Editing an antibody Fv against small nuclear ribonucleoprotein G

The target was small nuclear ribonucleoprotein G: MSQPPELKKFMDKKLSLKLHGGRHVQGILWGFDPFVNLVIDECVEMTTSGQQNNIGMVVIQRNGIIMLEALERV

The starting Fv, with its heavy chain (HC) and light chain (LC) each numbered sequentially: VH: QVQLVQSGAEVKKPGASVKVSCKASGYTLYLDTFHWVRQAPGQGLEWMGRILPSLGLIKYAPRLQDRVTMTRDTSTSTVYMELSSLRSEDTAVYYCARTPPVTSEYWGQGTTVTVSS VL: DVVMTQSPLSLPVTLGQPASISCKSSQSLLFSPNINLLNWFQQRPGQSPRRLIYEASKRASGVPDRFSGSGSGTDFTLKISRVEAEDVGVYYCMQKLHNPYTFGQGTRLEIK

A model of the two together, with the target as the first chain:
């Protein structure tokens, strides 16, 4: 498994994450481990209908992420 | 039913340290976060930091980060807050609070820490 | 740090009358189009704080429907439609979008 990108600059920033399976979430980067996981606080899933479901704090595996974008200046 | 039970009141001299415990009883979730909040006499609330015990992730309020240490013991469902180099202005009631992801929070009963010479 | 400013700081109210507390944030608390990360807490005399409202407008479990929250962005309001004796205490807003989390200075509600 390759080393993750430098995530420290994204700490405490709102992120947009496109996940495998067509899911799109936004949340605040709470923490990460160097190899596998991101911990996202206030994770809100954006449905195709425009509904927003706050699912709280989640762990998202890095290999499940298609795209990661900061929604604030880093 | 979740309850948070904190350790008893403490009286300390300036320059000492205090360690307050907060034991969670009942079922807790893998991603439950515990917060420490203090309240000086007649004053408002101050957030001190939070800990995610399952992963050992901790954030401290920047104003306190040089003096506060938060730890956990997952085998006993207990979180700890230690404040060092105590000053008289650290006299306060110290609360722990458990936050499930979206719903109800639970608060401990508070631990009075008095710092006097 | 995000500054949370409450008004009034002291709120004497006649039993059965409405009460309204304002909270203004120095930064936007809008996390997504309909979600503001703003909590309201009640602290009765001698007790631990209790969360009343989360996400600006959602009542926590067990909170009476006479409590309601509204607002978005930087301006928020807690309302009590009919004040009861048990509502005496101090009310705090708190933001949880920006690190560190910060509370307003509190509004003391008392029966006059």
């Amino acid at each position: 498994m390759s080393q993750p990108p430098e995530l420290k600059k994204f700490m405490d920033k709102k992120l947009s994450l496109k996940l495998h399976g067509g899911r799109h979430v936004q949340g605040i980067l709470w923490g990460f481990d160097p190899f596998v996981n991101l911990v996202i606080d206030e994770c809100v899933e954006m449905t195709t209908s425009g509904q927003q479901n706050n699912i709280g704090m989640v762990v998202i595996q890095r290999n499940g992420i298609i795209m990661l974008e900061a929604l604030e200046r880093v | 039913q979740v309850q948070l039970v904190q350790s008893g009141a403490e009286v300390k001299k300036p320059g000492a340290s205090v360690k307050v415990s907060c034991k969670a009883s009942g079922y807790t979730l893998y991603l439950d976060t515990f917060h420490w909040v203090r309240q000086a006499p007649g004053q408002g609330l101050e957030w001190m930091g939070r800990i995610l015990p399952s992963l050992g992730l901790i954030k401290y309020a920047p104003r306190l980060q040089d003096r506060v240490t938060m730890t956990r013991d997952t085998s006993t469902s207990t979180v700890y807050m230690e404040l060092s180099s105590l000053r008289s202005e650290d006299t306060a009631v110290y609360y722990c609070a458990r936050t499930p992801p979206v719903t109800s929070e639970y608060w401990g009963q508070g631990t009075t820490v008095t710092v006097s010479s | 740090d995000v500054v949370m400013t409450q008004s009034p700081l002291s709120l004497p109210v006649t039993l059965g009358q409405p009460a309204s507390i304002s909270c203004k944030s120095s930064q936007s608390l809008l996390f997504s189009p309909n979600i503001n990360l703003l909590n309201w807490f009640q602290q009765r005399p001698g007790q631990s704080p209790r969360r009343l409202i989360y996400e600006a407008s959602k009542r926590a479990s067990g909170v009476p429907d006479r409590f309601s929250g509204s607002g978005s962005g930087t301006d928020f309001t807690l309302k009590i439609s009919r004040v009861e004796a048990e509502d005496v205490g101090v009310y705090y807003c708190m933001q949880k979008l920006h690190n560190p989390y910060t509370f307003g200075q509190g509004t003391r509600l008392e029966i006059k």

Every structure and effect described here was predicted, and none rests on a binding measurement.

Round 1 combined HC T33F/I58M/K59Y with LC E55Q, and predicted affinity decreased sharply from the starting baseline. HC Lys59 had formed a salt bridge with target Asp12 and both packed against and hydrogen bonded to target Trp30. LC Glu55 had hydrogen bonded to target Asn54, while HC Thr33 and Ile58 only grazed the surface. The variant could not be placed reliably on the target, so no single edit could be blamed, and all were dropped.

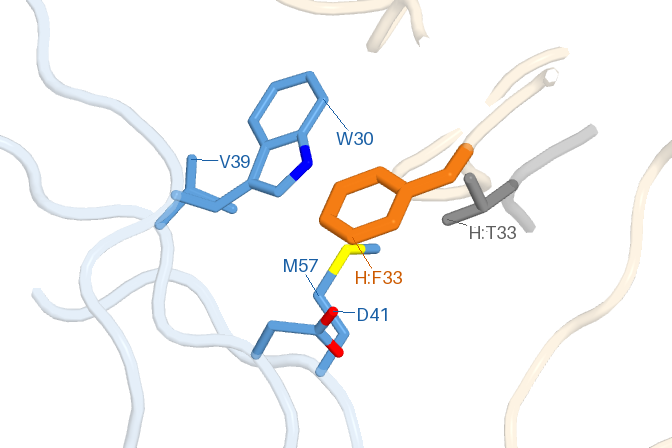
HC T33F is shown with target Trp30, Val39, Asp41 and Met57, with the old side chain in gray, the new one in orange and target residues in blue. Dashes in these pictures mark polar contacts in a single prediction; the discussion ignores those that don't recur across predictions.

Round 2, HC K59M alone, left predicted affinity about the same. Methionine gave up the salt bridge to target Asp12 and the hydrogen bond to the backbone of target Trp30, a residue it now only brushed. The lysine's polar contacts therefore seemed dispensable, perhaps because they barely repaid the cost of shedding water. The baseline kept lysine.

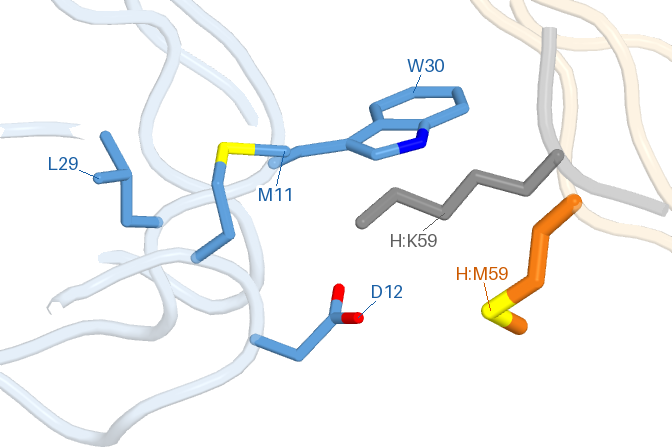
HC K59M is shown with target Met11, Asp12, Leu29 and Trp30.

In round 3, LC K96H/L97Q gave a better predicted binder, which became the baseline. At LC position 96, a salt bridge to target Glu42 became a hydrogen bond from histidine. LC position 97 only skimmed target Ile28 before and after, and HC Leu31 lost its packing against target Met57. A compact, largely neutral partner may have suited Glu42 better than a flexible lysine, although the two edits were not separated.

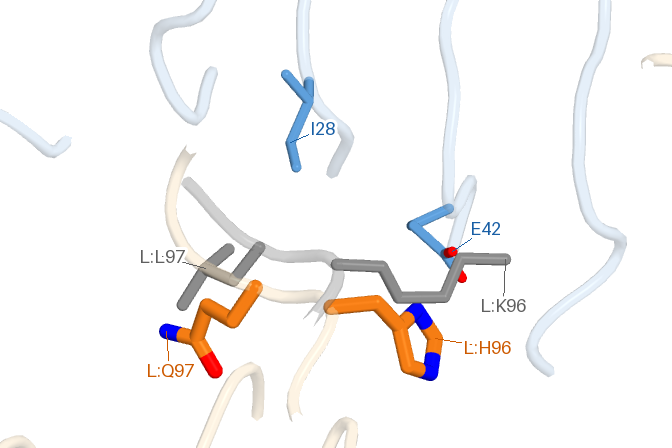
LC K96H/L97Q is shown with target Ile28 and Glu42.

Round 4 tried LC P33Q, which was expected neither to help nor to hurt. Proline's packing against target Gln52 gave way to a backbone hydrogen bond, LC Asn34 gained a similar bond, and HC Leu31 regained target Met57. The new contacts apparently did no more than offset the loss of proline's packing and rigidity, and the edit was not kept.

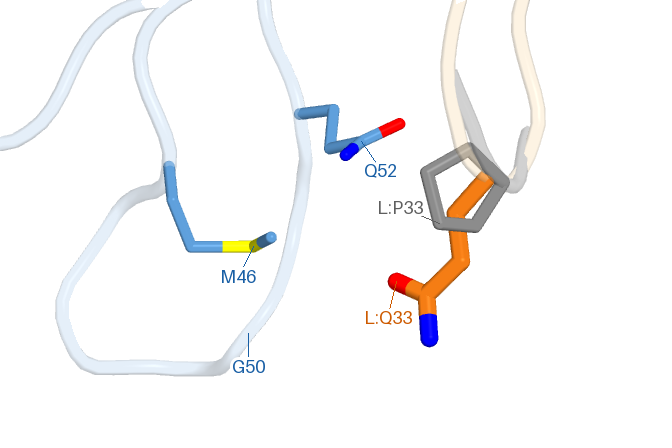
LC P33Q is shown with target Met46, Gly50 and Gln52.

Round 5 paired HC V102A with LC P33S and was predicted to bind about as well as the baseline. HC position 102 had no lasting target contact with either side chain. The serine replaced packing against target Gln52 with backbone and side-chain hydrogen bonds, and HC Leu31 again reached target Met57. This looked like another even trade, and neither edit was carried forward.

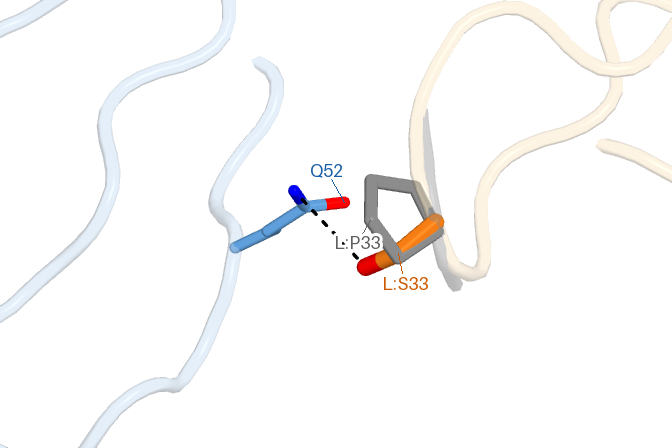
LC P33S is shown with target Gln52.

With HC L31M/K59N and LC I35S/E55Q, the round 6 design was expected to be a much weaker binder and was discarded. LC Ile35 had packed against target Val44 and Gln52, whereas serine merely grazed target Asn54. LC Gln55 touched Asn54 without the former hydrogen bond, and LC His96 lost its hydrogen bond to target Glu42. HC Met31 exchanged target Val58 for Met57, and HC Asn59 lost the salt bridge. Since round 2 had tolerated that last loss, the missing LC contacts were plausible causes, though none was isolated.

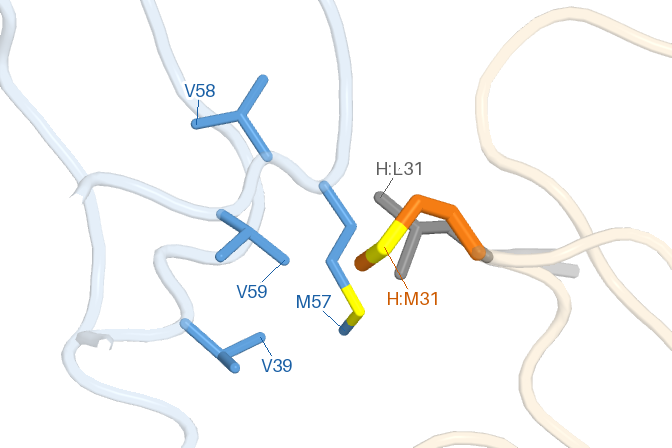
HC L31M is shown with target Val39, Met57, Val58 and Val59.

Round 7 made the single edit HC L52I, and the design was predicted to bind far worse. Leucine had rested against target Trp30 and Met57, but isoleucine yielded no dependable binding pose. The two side chains share size and hydrophobicity, which suggested that branching next to the backbone fitted this site poorly. Leucine stayed.

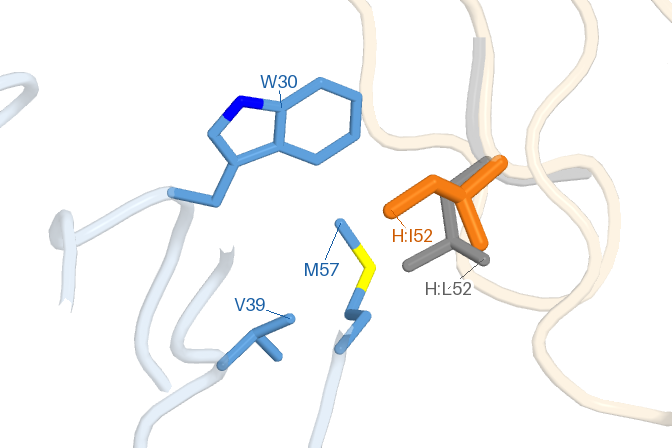
HC L52I is laid onto the earlier design's pose, with target Trp30, Val39 and Met57.

In round 8, LC K58N made no appreciable difference to predicted affinity. Neither lysine nor asparagine held a contact with the target, consistent with a position outside the interface. The baseline was unchanged.

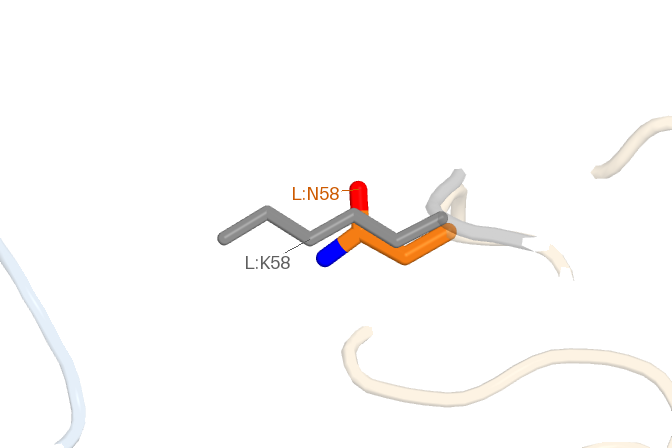
LC K58N is shown with no target residue near enough to draw.

Round 9 introduced HC R50Y/L55V and LC L30F/S32G, producing a far poorer predicted binder that was set aside. HC Arg50 had lain against target Trp30 and formed a salt bridge with target Asp41, and LC Ser32 had hydrogen bonded to target Gln52. The two leucines had made only glancing contact. Tyrosine lacks arginine's charge and glycine lacks serine's hydroxyl, so either loss may have mattered, but there was no trustworthy pose to inspect.

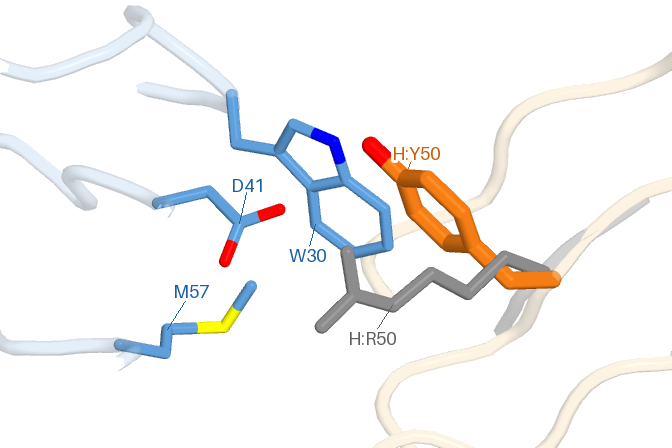
HC R50Y is laid onto the earlier design's pose, with target Trp30, Asp41 and Met57.

Round 10, HC P101Y with LC I35N, was expected to hurt binding badly. Neither new side chain kept a steady contact. HC Pro101 had only brushed target Ile55 and Gly56, but LC Ile35 had packed against target Val44 and Gln52. LC Phe31 also lost Val44, while target Met57 passed from HC Thr33 to HC Leu31. As in round 6, a polar residue at LC position 35 removed hydrophobic cover from Val44, a likely but unisolated cause. Both edits were dropped.

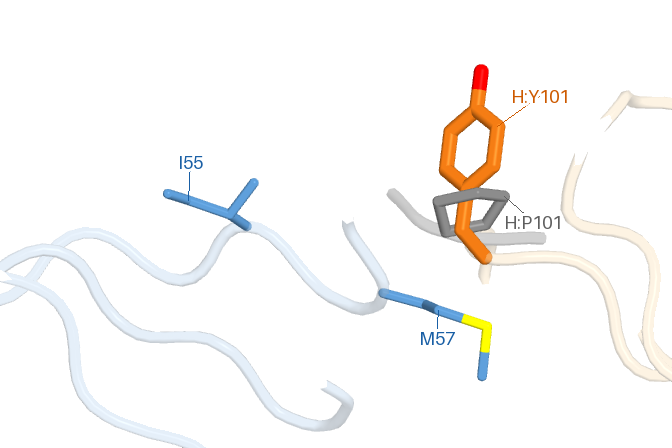
HC P101Y is shown with target Ile55 and Met57.

Round 11 tested HC L55W, and predicted affinity increased. Leucine had scarcely reached target Val39, whereas tryptophan spread across target Phe32, Asp33, Asn37, Val39 and Val59. The broad indole ring appeared to cover an underused surface, outweighing the lost packing of HC Thr33 against target Met57 and of HC Lys59 against target Trp30. This design became the baseline.

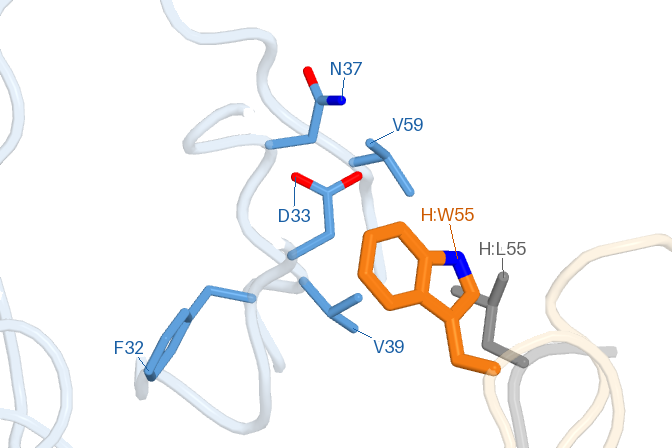
HC L55W is shown with target Phe32, Asp33, Asn37, Val39 and Val59.

After HC S104E in round 12, predicted binding was essentially unchanged. Serine had made no persistent target contact, and glutamate found no partner there for its charge. The edit was not retained.

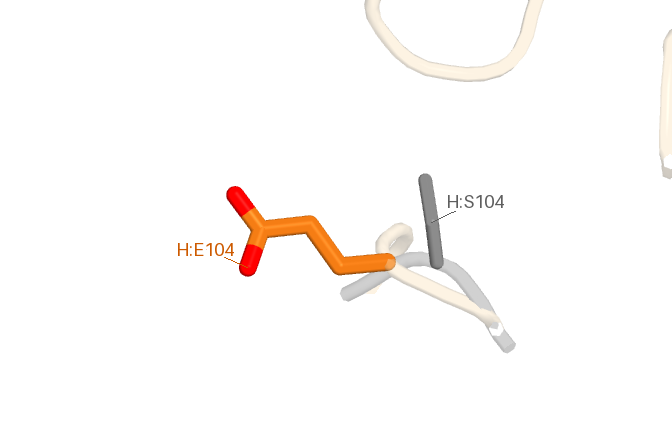
HC S104E is shown with no target residue near enough to draw.

Round 13 brought together HC P101Q and LC S32T/P33T/Q97L, giving a design expected to be a stronger binder and a new baseline. LC Thr32 kept the hydrogen bond to target Gln52 and added packing against target Val44, as its hydroxyl and extra methyl group would allow. LC Thr33 hydrogen bonded to Gln52 in place of proline's packing, and LC Asn34 now packed there. HC Gln101 and the restored LC Leu97 had no stable contacts, but HC Val102 settled against target Asn54. The closer fit around Val44 and Gln52 was a reasonable explanation, though the credit belonged to the whole set.

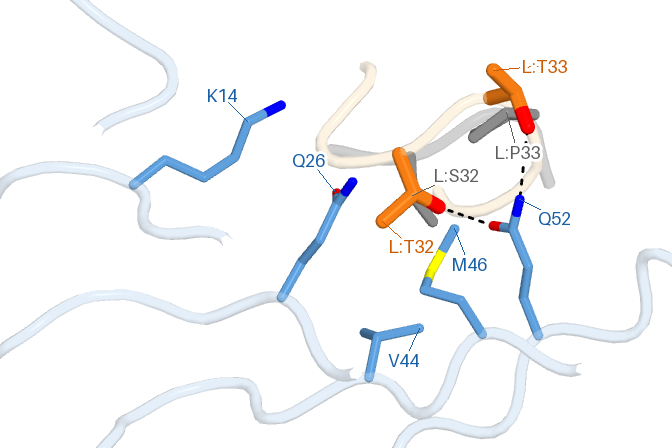
LC S32T/P33T is shown with target Lys14, Gln26, Val44, Met46 and Gln52.

In round 14, HC W55Y with LC H96K was predicted to bind worse, and the baseline stood. The smaller tyrosine ring kept target Val39 and Val59 but lost Phe32, Asp33 and Asn37. LC Lys96 restored its salt bridge to target Glu42, yet LC Glu55 now sat close to that same negative charge, and HC Arg50 lost its salt bridge to target Asp41. Either edit could have contributed, in line with rounds 3 and 11.

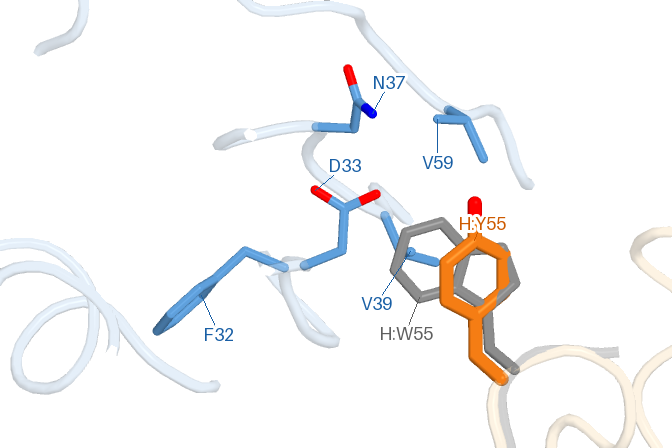
HC W55Y is shown with target Phe32, Asp33, Asn37, Val39 and Val59.

Round 15 applied LC T32I alone, and predicted affinity decreased. Isoleucine packed against target Gln26, Val44 and Met46 but could not keep the hydrogen bond to target Gln52. LC Asn34 and Ile35 also lost their packing against Gln52, and HC Leu52 lost target Met57. The hydroxyl seemed to position this loop in a way that extra hydrophobic contact could not replace, and threonine was retained.

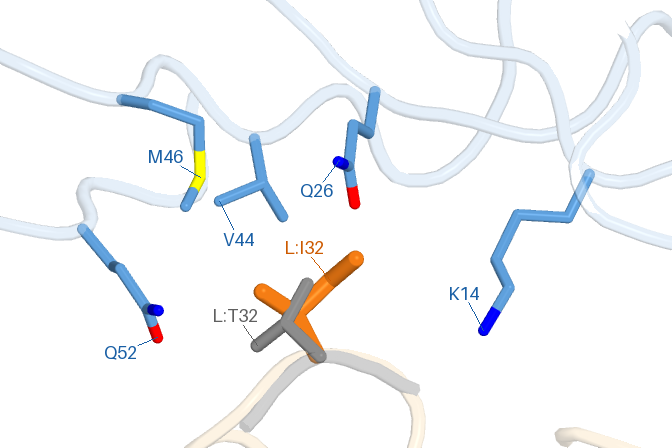
LC T32I is shown with target Lys14, Gln26, Val44, Met46 and Gln52.

Round 16 combined HC R50Y/I51W/K59I with LC N34L, a much poorer predicted binder that was not adopted. HC Arg50 and Lys59 had paired with target Asp41 and Asp12, HC Ile51 had grazed target Trp30, and LC Asn34 had held target Gln52 through packing and a backbone hydrogen bond. No reliable pose emerged. HC R50Y was shared with round 9, which made it a suspect, but it was never tested alone.

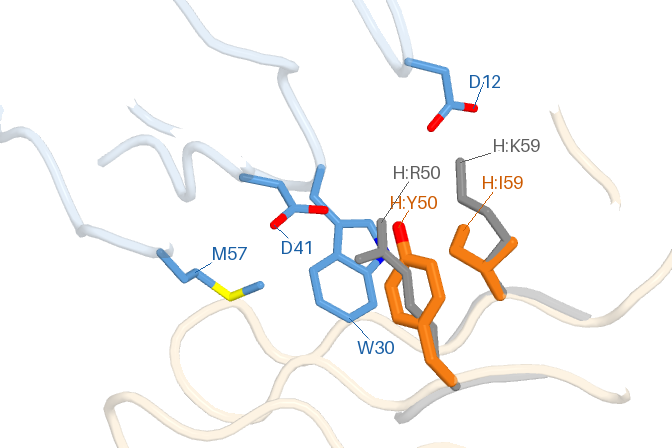
HC R50Y/K59I is laid onto the earlier design's pose, with target Asp12, Trp30, Asp41 and Met57.

The best design overall came from round 13 and was predicted to bind far better than the start, with a confidently modelled interface. It carried HC L55W/P101Q and LC S32T/P33T/K96H.

Final sequence: VH: QVQLVQSGAEVKKPGASVKVSCKASGYTLYLDTFHWVRQAPGQGLEWMGRILPSWGLIKYAPRLQDRVTMTRDTSTSTVYMELSSLRSEDTAVYYCARTPQVTSEYWGQGTTVTVSS VL: DVVMTQSPLSLPVTLGQPASISCKSSQSLLFTTNINLLNWFQQRPGQSPRRLIYEASKRASGVPDRFSGSGSGTDFTLKISRVEAEDVGVYYCMQHLHNPYTFGQGTRLEIK

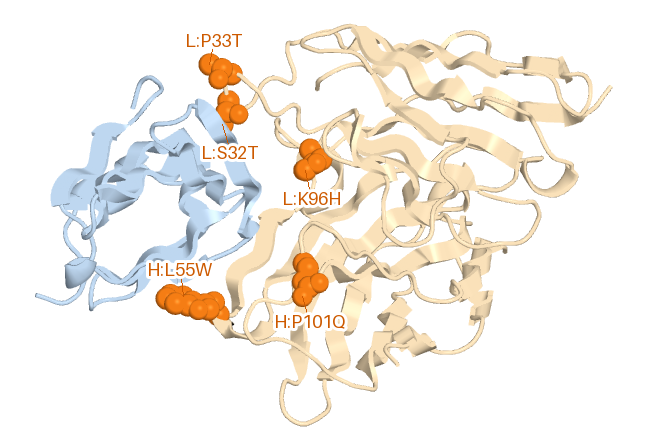
The final complex is shown with the target in pale blue, the binder in pale orange and the side chains that differ from the start as orange spheres.

On the HC side, the predictions favored shape-matched hydrophobic cover of the target's strands. That meant leucine at HC 52 against target Trp30 and Met57, and tryptophan at HC 55 across target Phe32, Asp33, Asn37, Val39 and Val59. HC Leu31 and Leu57 extended this surface, and HC Arg50 paired with target Asp41.

On the LC side, they favored nonpolar cover of target Val44 by LC Phe31, which was never edited, and LC Ile35. They also favored a small hydroxyl-bearing side chain at LC 32 for target Gln52 and, less certainly, histidine at LC 96 for target Glu42. LC 33 accepted several side chains, the HC Lys59 salt bridge appeared optional, and edits at the noncontacting LC 58 and HC 104 offered nothing. The predictions argued most directly against isoleucine at HC 52 or LC 32. From combined edits only, they also discouraged a polar residue at LC 35 and tyrosine at HC 50 or HC 55.